The starting design was an antibody Fv modelled against the strands and loops of an Ig-like domain-containing protein from Nonomuraea. Its binding is predicted throughout, with no experimental measurements behind either the structures or the outcomes.

Target sequence: MVGWCIAVLGAAMLAAPSTQAAGGYICVTGEFSQGRVSAENCAGNGLRDVTVIIWYGDAGTYTCRNATFYPLASHLEATGCAV

Starting design: VH: EVQLQESGPSLVKPSQTLSLTCSVTGDSISSKLLSWIRKFPGNKLEYMGYITSSGNTYYHPSLKSRISITRDTSKNQHYLQLSSVTTEDTATYYCANGYFDYWGEGTLVTVSA VL: DIVLTQSPATLSVTPGDSVSLSCRASQSIGYLLHWYQQKSHESPRLLIKYEDERDSGIPSRFSGSGSGTDFTLSINSVETEDFGMYFCQQLYTDLHTFGGGTKLEIK

A model of the two together, with the target as the first chain:
């Protein structure tokens, strides 16, 4: 686990919510199917046009149109995703 | 195609524990978040909580002392337990997937002496 | 908790009318808002996701707009099958609260 990634993404979670928040997530595990990402142990921010990096499972870097982040569970549901 | 189906008793006595099952077909629950929602008489929807694919849970603050959401990935089932029920827990109970594009049919649970 | 206030509570219309339903959030939620239709004895049906994206199979007469705190569901030329309840839901916080609903009924 790269500590600088967690710290940066964790600090970004304190940003005010907005309609133009571009950003990204780094997730330990995740699944990709039919343009959707469901991922665990994520840190990051962003609502639209986000980059999602998954280390294990369906590992890769995804660009997703919409992201719903669950900060209490560190869980991400993202849609409109492509490799 | 994903399908969700709630099952459990339709009548529960006050002070007992309400136990419901959500059966998922067409997808594995190990890769998806699942939510429980209830609809009270009078058309009010209440989000009850979720369980993630890793087993992390979140519960509505007003239910936190009485609610438990669990899962069995080998059976593709999720479970809702709500303890110490009262007549105010009478509602139609739904499960839904993490994208909210699939909902179960709902099951009416009546809490009555 | 984020409160979603839907208005009006009831909307009486004739088929063919165009209508707009309002959902206002107590704080900014970006565009993390879904719209649902629910008919009697049915499960909620996702209509609009993420503020303005129609779910698969939803007719083009339904559209969503807004952002931040103010959101609108528009129905152009209401059809008889459109009568029922409409709910908004926010996904910005872990507690995915719903609005109180708008009843669309025949005049």
């Amino acid at each position: 686990m790269v500590g600088w990634c967690i710290a940066v993404l964790g600090a970004a979670m304190l940003a005010a919510p907005s309609t133009q928040a571009a950003g990204g997530y780094i997730c330990v595990t995740g699944e990709f199917s039919q343009g959707r990402v469901s991922a665990e142990n994520c840190a990051g921010n962003g609502l639209r046009d986000v980059t999602v990096i998954i280390w294990y499972g369906d590992a890769g870097t995804y660009t997703c149109r919409n992201a719903t982040f669950y900060p209490l569970a560190s869980h991400l549901e993202a849609t409109g995703c492509a490799v | 195609e994903v399908q969700l189906q709630e099952s459990g008793p339709s009548l529960v006595k006050p002070s007992q524990t309400l136990s419901l099952t959500c059966s998922v077909t067409g997808d594995s629950i190990s890769s998806k978040l699942l939510s429980w929602i209830r609809k009270f008489p009078g058309n009010k929807l209440e989000y009850m909580g979720y369980i993630t694919s890793s087993g992390n849970t979140y519960y509505h603050p007003s239910l936190k002392s009485r609610i438990s959401i669990t899962r069995d990935t080998s059976k593709n089932q999720h479970y809702l337990q709500l303890s110490s029920v009262t007549t105010e827990d009478t509602a139609t109970y739904y499960c839904a997937n993490g994208y909210f594009d699939y909902w179960g049919e709902g099951t009416l649970v009546t809490v009555s002496a | 908790d984020i409160v979603l206030t839907q208005s009006p509570a009831t909307l009486s219309v004739t088929p063919g009318d165009s209508v707009s339903l309002s959902c206002r959030a107590s704080q900014s939620i970006g565009y993390l808002l879904h719209w649902y239709q629910q008919k009697s004895h049915e499960s909620p049906r996702l209509l609009i996701k993420y503020e303005d994206e129609r779910d698969s199979g939803i007719p083009s007469r339904f559209s969503g707009s807004g952002s931040g705190t103010d959101f609108t569901l528009s129905i152009n030329s209401v059809e008889t099958e459109d009568f029922g309840m409409y709910f908004c839901q926010q996904l910005y916080t872990d507690l995915h609260t719903f609005g109180g609903g708008t009843k669309l009924e025949i005049k």

HC and LC denote the binder's heavy and light chains, each numbered sequentially. CDR-H1 and CDR-H2 lay against target Glu31, Glu40, Tyr70 and His75, while CDR-H3 met target Arg36, Glu77 and Thr79. CDR-L1 and CDR-L2 gathered around target Leu47, Arg48, Arg65 and Asn66, and CDR-L3 reached target Thr68, Tyr70 and Leu72. Each step was applied to the incumbent, the best design so far, and compared with it.

Step 1 paired HC Leu33→Asn with HC Ser54→Ala. The leucine had packed on target Tyr70 and His75, and the serine had hydrogen-bonded to target Glu40. The pair likely disfavored complex formation strongly. No reliable pose emerged. Losing a hydrophobic partner for the rings or a hydroxyl for the carboxylate could each have contributed.

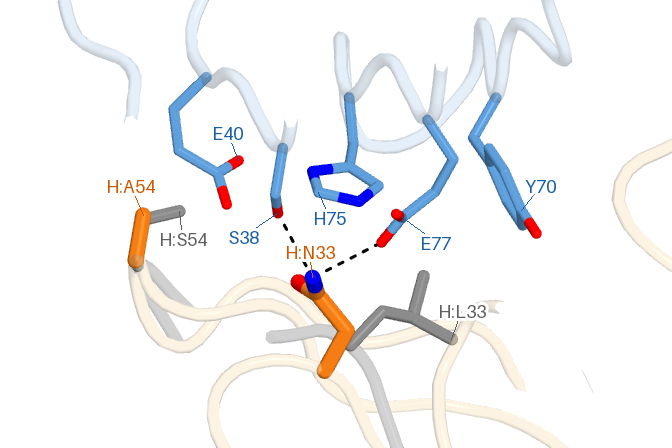
HC Leu33→Asn and Ser54→Ala near target Glu40, Tyr70 and His75, with old side chains gray, new ones orange and target residues blue. Dashes in these pictures mark polar contacts in a single prediction; the text follows the consensus of the predictions, so the two can differ.

Step 2 was LC Tyr50→Leu. This CDR-L2 tyrosine had rested on target Asn66 and Thr79, with a backbone hydrogen bond to target Arg48. Applied to this binder, leucine was predicted to be highly detrimental, and its placement was uncertain. Since leucine has the same backbone groups, the missing flat, hydroxyl-bearing ring was the likelier cause.

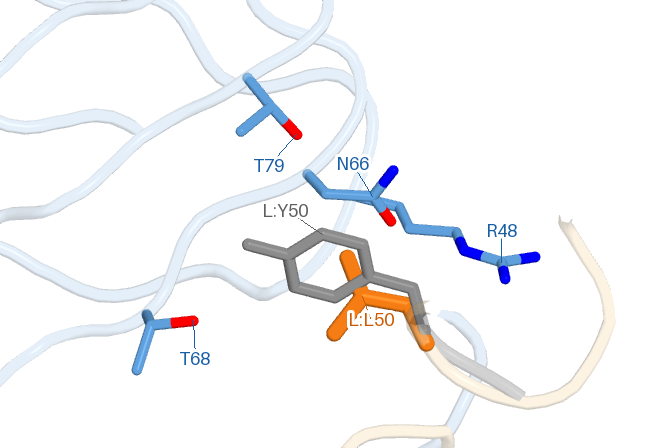
LC Tyr50→Leu laid onto the earlier pose, with target Arg48, Asn66, Thr68 and Thr79.

Step 3 combined LC Glu51→Asp and LC Asp94→Gly. The glutamate had formed a salt bridge with target Arg48, and the aspartate, in CDR-L3, had touched target Tyr70 and Leu72. The resulting complex was likely far looser than the incumbent's, and had no dependable geometry. A shorter acid may have struggled to reach the arginine, or glycine may have made CDR-L3 too flexible.

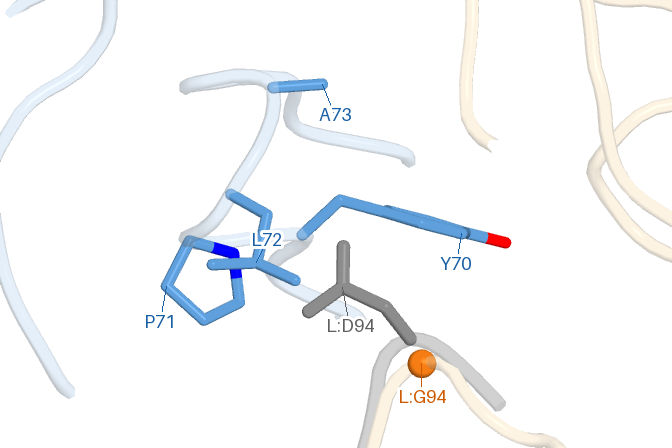
LC Asp94→Gly laid onto the earlier pose, beside target Tyr70, Pro71, Leu72 and Ala73.

Step 4 tried HC Tyr50→Leu and LC Tyr31→Glu, replacing rings that lay on target Tyr70 and Ala73 and on target Leu47 and Arg48, respectively. Modelled binding dropped. The pose shifted, leaving the leucine on target Tyr70 and the glutamate on target Leu47, with no salt bridge to target Arg48. CDR-H1 gained contacts, but HC Tyr99 lost its packing on target Arg36 and its hydrogen bond to target Glu77. The broad rings may have helped fix the binder's orientation.

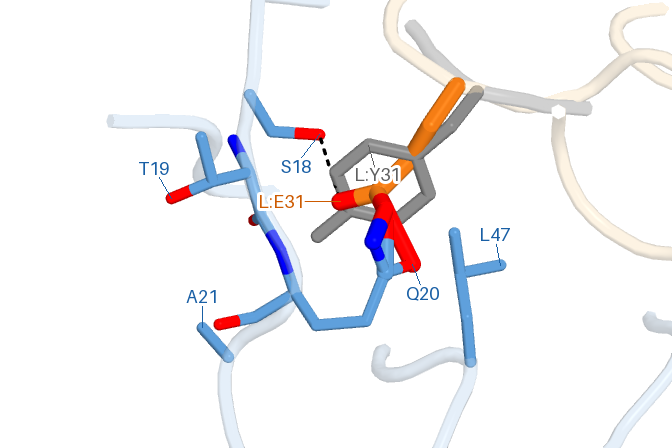
LC Tyr31→Glu near target Thr19, Gln20 and Leu47, with the old binder laid onto the new pose.

Step 5 made LC Asp94→Trp alone, at the position touching target Tyr70 and Leu72. It likely worked heavily against complex formation, and the binder found no trustworthy pose. Hydrophobic neighbors might seem to invite an indole, but the aspartate's compact, polar character may have mattered more to the loop.

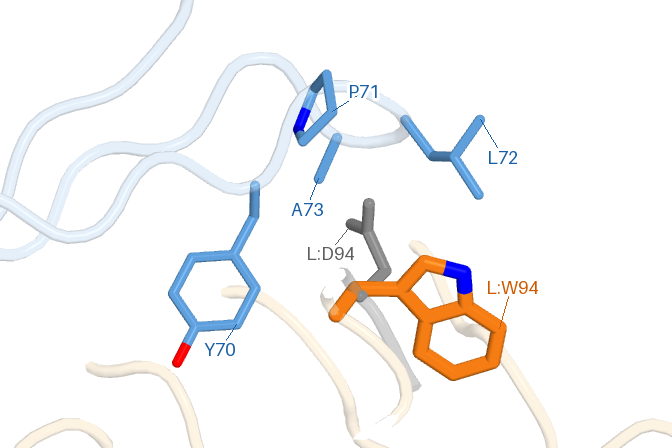
LC Asp94→Trp beside target Tyr70, Pro71, Leu72 and Ala73.

Step 6 introduced HC Thr52→Ser and HC Ser53→Tyr in CDR-H2. The threonine had packed on target His75, and the serine had hydrogen-bonded to target Glu40. These substitutions were predicted to be very harmful to binding, and the docking was unresolved. One removed a methyl group and the other moved a hydroxyl much farther from the backbone, so either could have spoiled a close fit.

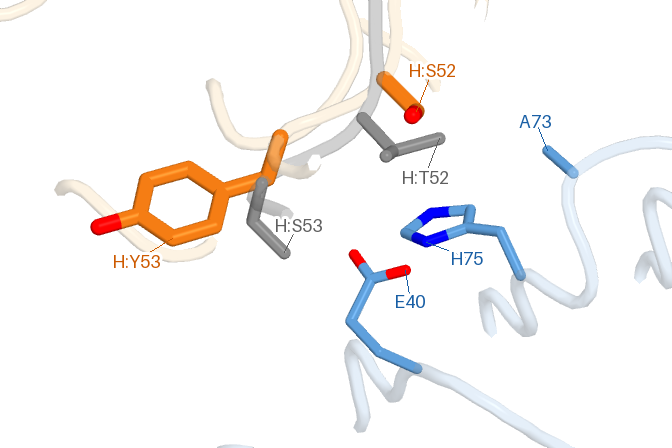
HC Thr52→Ser and Ser53→Tyr with target Glu40, Ala73 and His75.

Step 7 brought HC Asp101→Leu together with LC Tyr92→Ile. The aspartate had formed a salt bridge with target Arg36, while the tyrosine only grazed target Pro17 and Phe69. The complex was likely looser than the incumbent's. The leucine hardly reached target Arg36, the isoleucine made no lasting contact, and LC Glu51 lost its bridge to target Arg48. Weaker charge pairing was a plausible cause, especially with the positive LC Lys49 sitting near target Arg36.

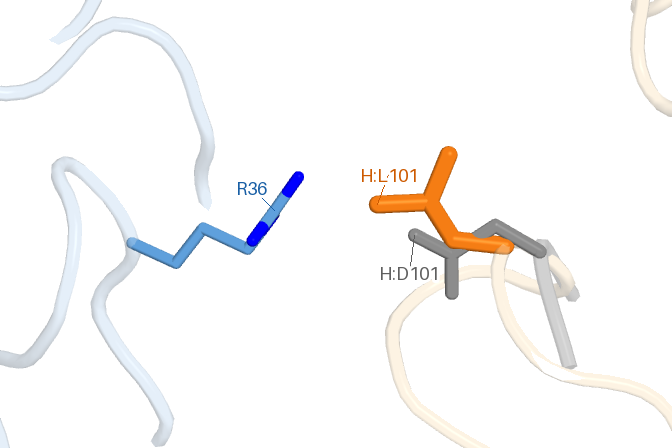
HC Asp101→Leu beside target Arg36.

Step 8 tried HC Gly98→Ser and LC Tyr50→Phe. The glycine had brushed target Tyr70 and Glu77, and the tyrosine had covered target Asn66 and Thr79. Predicted binding fell, with no convincing pose. Phenylalanine kept the ring, so the cost may have come from the missing hydroxyl, from adding a side chain in CDR-H3, or from both.

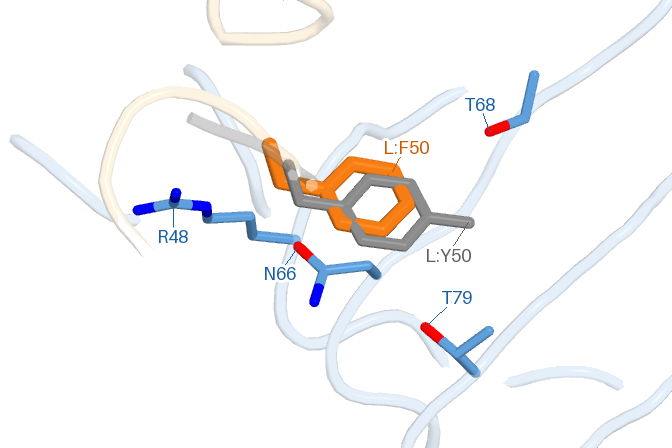
LC Tyr50→Phe with target Arg48, Asn66, Thr68 and Thr79.

Step 9 paired HC Thr52→Tyr with HC Ser54→Asp, changing residues that had met target His75 and Glu40, respectively. This likely disfavored complex formation by a wide margin, and the binder could not be placed reliably. Aspartate would put a negative charge next to the target's glutamate, and tyrosine may have been too large for the space beside the histidine.

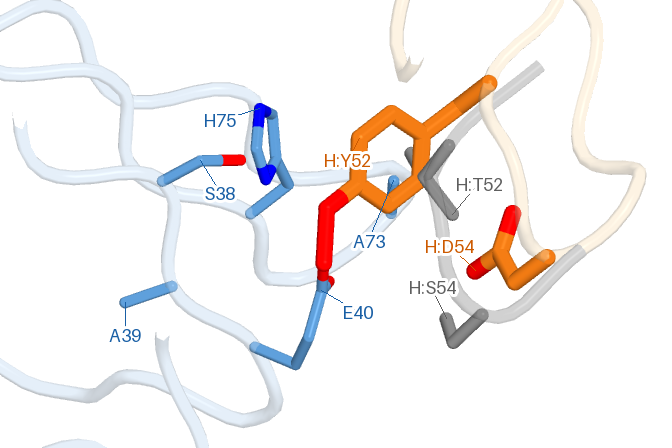
HC Thr52→Tyr and Ser54→Asp near target Glu40, Ala73 and His75.

Step 10 combined LC Gly30→Ile and LC Tyr50→Val. The CDR-L1 glycine had lightly touched target Thr19 and Leu47, and the tyrosine had packed on target Asn66 and Thr79. The pair was predicted to be detrimental, and the pose was uncertain. Valine probably could not cover the tyrosine's surface, though isoleucine might also have strained its loop.

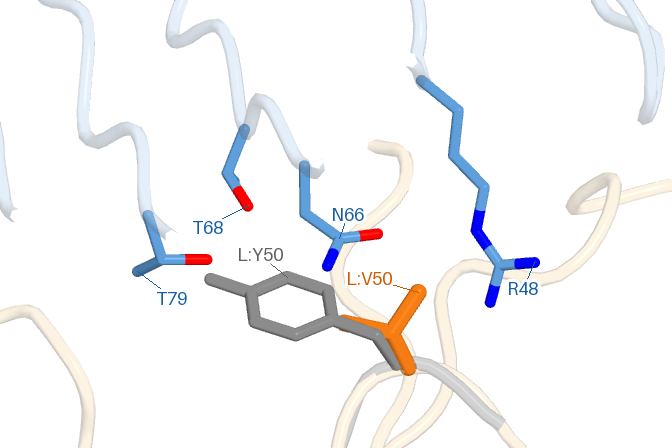
LC Tyr50→Val laid onto the earlier pose, with target Arg48, Asn66, Thr68 and Thr79.

Step 11 made HC Ser31→Tyr and HC Lys32→Ser in CDR-H1. The serine had touched target Glu31 and formed a backbone hydrogen bond with target Ser38, which the lysine only skimmed. The complex was likely tighter than the incumbent's, so both substitutions were carried forward. The tyrosine packed on target Glu31, the hydrogen bond disappeared, and the new serine still only skimmed target Ser38. A broader surface against the strands, or removal of a long, flexible lysine, may have helped, but the two were never separated.

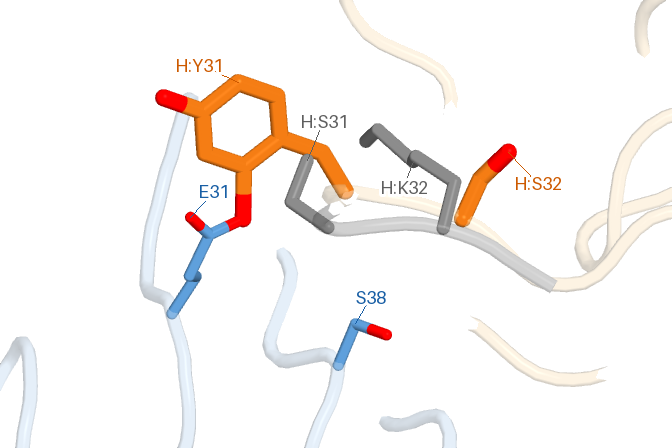
HC Ser31→Tyr and Lys32→Ser with target Glu31 and Ser38.

Step 12 tried HC Asp101→Ser and LC Gly30→Ser. The aspartate had paired with target Arg36, and the glycine had slight contact with target Leu47. Modelled binding dropped sharply, and no credible pose remained. As in step 7, the arginine lost its counter-charge, although a second substitution again prevented a clean attribution.

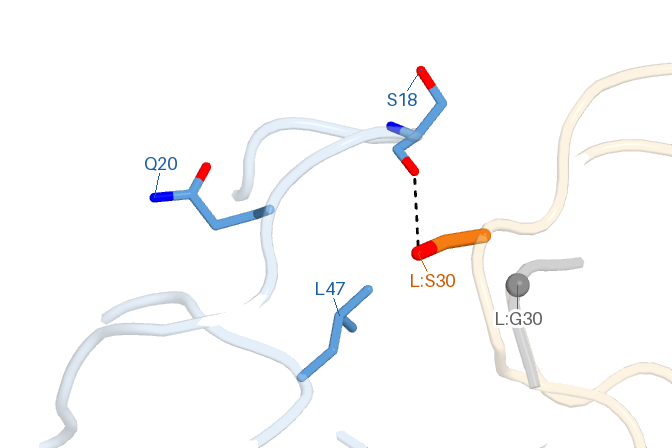
LC Gly30→Ser near target Ser18, Gln20 and Leu47.

Step 13 was LC Asp94→Ile, where the incumbent's aspartate touched target Leu72. It likely disfavored complex formation severely, leaving the binder's position in doubt. Isoleucine is much smaller than tryptophan, so bulk alone seemed an insufficient explanation for the results here. The aspartate may have supported the shape of CDR-L3, something its modest target contact could not establish.

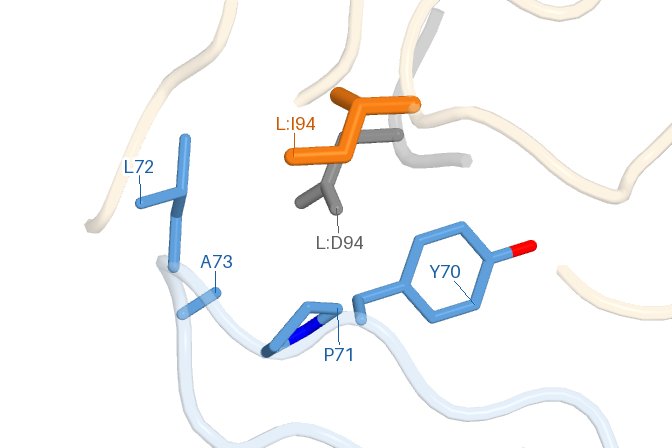
LC Asp94→Ile beside target Tyr70, Pro71, Leu72 and Ala73.

Step 14 paired HC Tyr99→Leu with LC Asp94→Gln. The CDR-H3 tyrosine had packed on target Arg36, Glu77 and Thr79 and hydrogen-bonded to the backbone of target Val37, while the aspartate had touched target Leu72. The substitutions were predicted to be highly detrimental. Leucine kept the packing partners without the hydrogen bond, and glutamine only grazed target Tyr70 and Leu72. CDR-H1 gained contacts, but HC Ser54 loosened its hold on target Glu40 and HC Tyr58 left target Leu72. Losing either the ring or the aspartate could have been responsible.

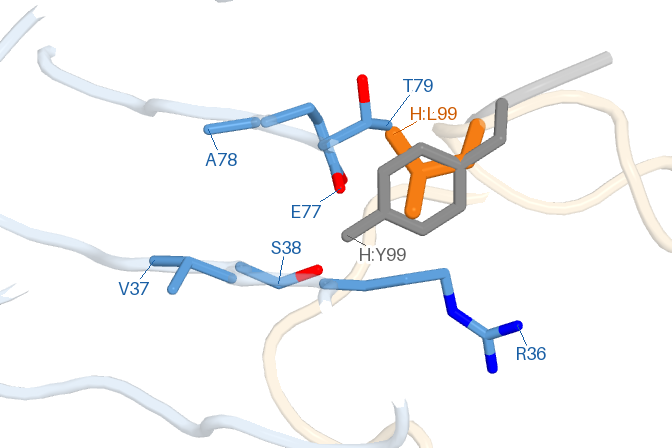
HC Tyr99→Leu with target Arg36, Val37, Glu77 and Thr79.

Step 15 made HC Tyr99→Phe alone, removing the hydroxyl that bonded to the backbone of target Val37. The complex was likely tighter than the incumbent's, and the substitution was kept. Phenylalanine still packed on target Arg36, Glu77 and Thr79, while HC Ser54 stopped packing on target Glu40. The hydroxyl was evidently dispensable in the model, perhaps because its hydrogen bond did not repay the cost of shedding water.

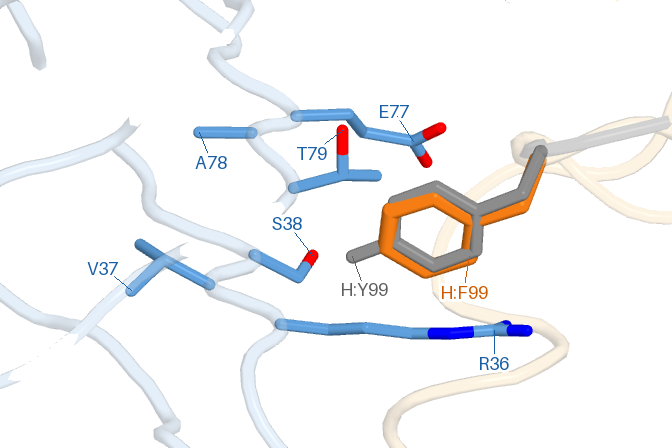
HC Tyr99→Phe with target Arg36, Val37, Glu77 and Thr79.

Step 16 tried HC Gly98→Lys and LC Tyr50→Val. The glycine lay just within reach of target Tyr70 and Glu77, and the tyrosine now added a hydrogen bond with target Thr68 to its earlier contacts. Predicted binding fell steeply, without a settled pose. Lysine might have lacked room despite the nearby glutamate, and valine offered neither ring nor hydroxyl.

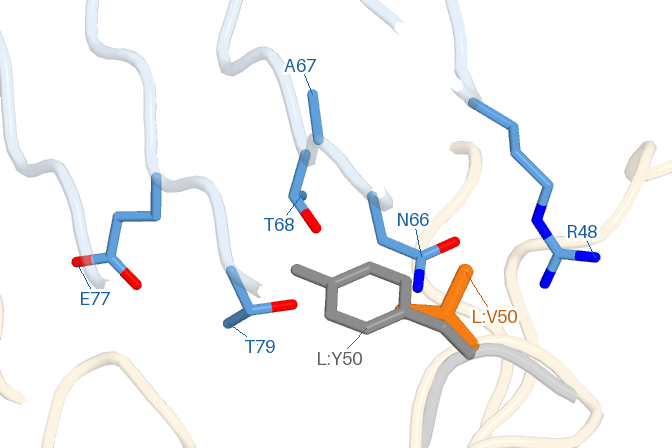
LC Tyr50→Val laid onto the earlier pose, near target Arg48, Asn66, Thr68 and Thr79.

Step 17 combined HC Ile29→Leu and LC Leu32→Gln. In the incumbent, the isoleucine packed along target Glu31 to Ser33 and Arg36 to Ser38, with a backbone hydrogen bond to target Glu31, and the leucine touched target Leu47. The pair likely favored complex formation and was carried forward. HC Leu29 hardly touched the target, but HC Ser30 gained a backbone hydrogen bond to target Glu31. The glutamine stayed on target Leu47 and bonded to the backbone of target Ala67, while CDR-L3 lost packing on target Thr68 and Leu72. The new polar contacts may have outweighed the lost packing, though neither substitution was tested alone.

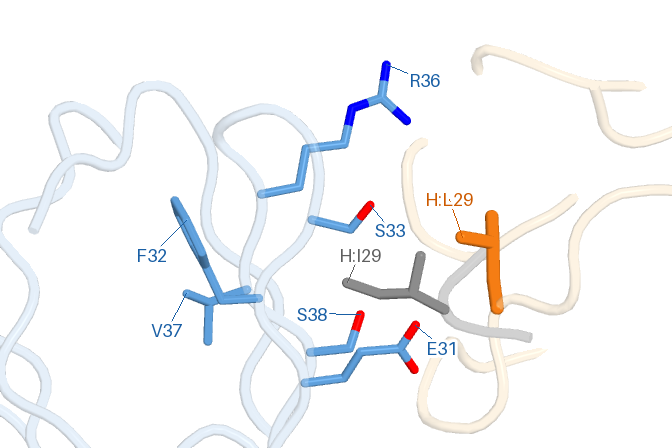
HC Ile29→Leu near target Glu31, Phe32, Arg36 and Ser38.

Step 18 introduced HC Tyr50→Phe and LC Tyr50→Val. The HC tyrosine had packed on target Tyr70, and the LC tyrosine had engaged target Arg48, Asn66, Ala67, Thr68 and Thr79. The combination was predicted to be very damaging to binding. Phenylalanine kept target Tyr70 and added target Ala73. Valine touched target Leu47, Arg48 and Asn66 but lost the tyrosine's hydrogen bonds and its reach to target Thr79. That made valine the likelier cause, in line with step 2.

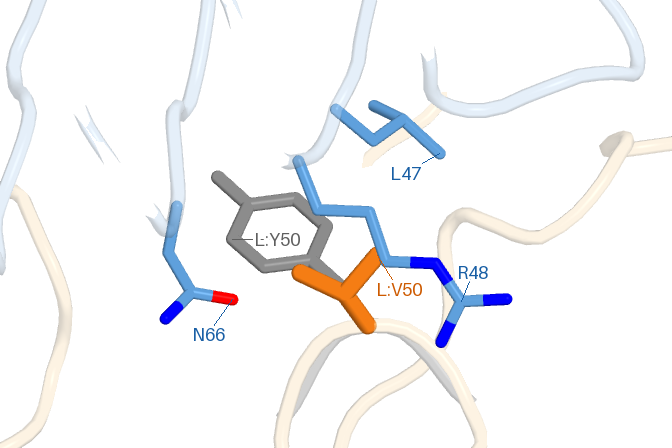
LC Tyr50→Val near target Leu47, Arg48 and Asn66, with the old binder laid onto the new pose.

The best design overall came from step 17 and carried HC Ile29→Leu, Ser31→Tyr, Lys32→Ser and Tyr99→Phe, plus LC Leu32→Gln. It was predicted to bind far better than the starting design, with a confidently modelled interface.

Final design: VH: EVQLQESGPSLVKPSQTLSLTCSVTGDSLSYSLLSWIRKFPGNKLEYMGYITSSGNTYYHPSLKSRISITRDTSKNQHYLQLSSVTTEDTATYYCANGFFDYWGEGTLVTVSA VL: DIVLTQSPATLSVTPGDSVSLSCRASQSIGYQLHWYQQKSHESPRLLIKYEDERDSGIPSRFSGSGSGTDFTLSINSVETEDFGMYFCQQLYTDLHTFGGGTKLEIK

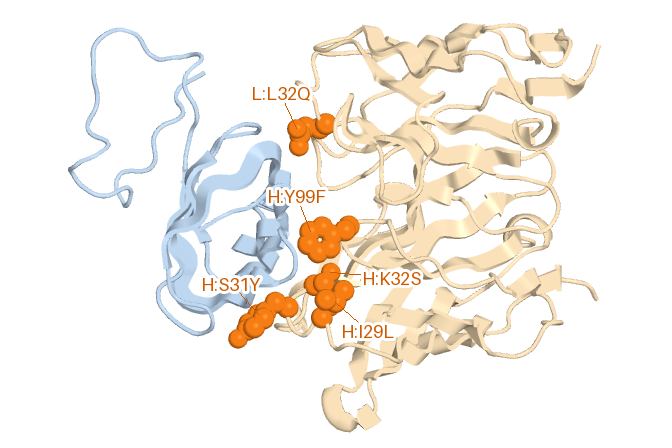
The whole final complex, with the target pale blue, the binder pale orange and side chains that differ from the start as orange spheres.

For this target, the predictions favored aromatic rings over the strands, supported by well-placed polar groups. Single substitutions gave the clearest preferences: phenylalanine over tyrosine at HC 99, against target Arg36, Glu77 and Thr79; tyrosine over leucine at LC 50, across target Asn66 and Thr79; and aspartate over tryptophan or isoleucine at LC 94, even though that aspartate made no steady target contact in the final design.

With less certainty about individual residues, the predictions favored HC Tyr31 spread over target Thr29 to Glu31, Ser38 and Glu40, HC Ser32 bonding to target Glu77, and LC Gln32 reaching the backbone of target Ala67. They also favored keeping HC Leu33 and Tyr50 on target Tyr70, LC Tyr31 on target Arg48, and small hydroxyl-bearing residues at HC 52 to 54 near target His75 and Glu40. The target's arginines were matched by acids, with HC Asp101 at target Arg36 and LC Glu51 and Asp52 at target Arg48.

The changes to avoid, going by these predictions, were replacing LC Tyr50 or Asp94 and, on the evidence of paired substitutions only, neutralizing HC Asp101, putting bulk or negative charge into HC 52 to 54, or adding side chains at HC Gly98 and LC Gly30.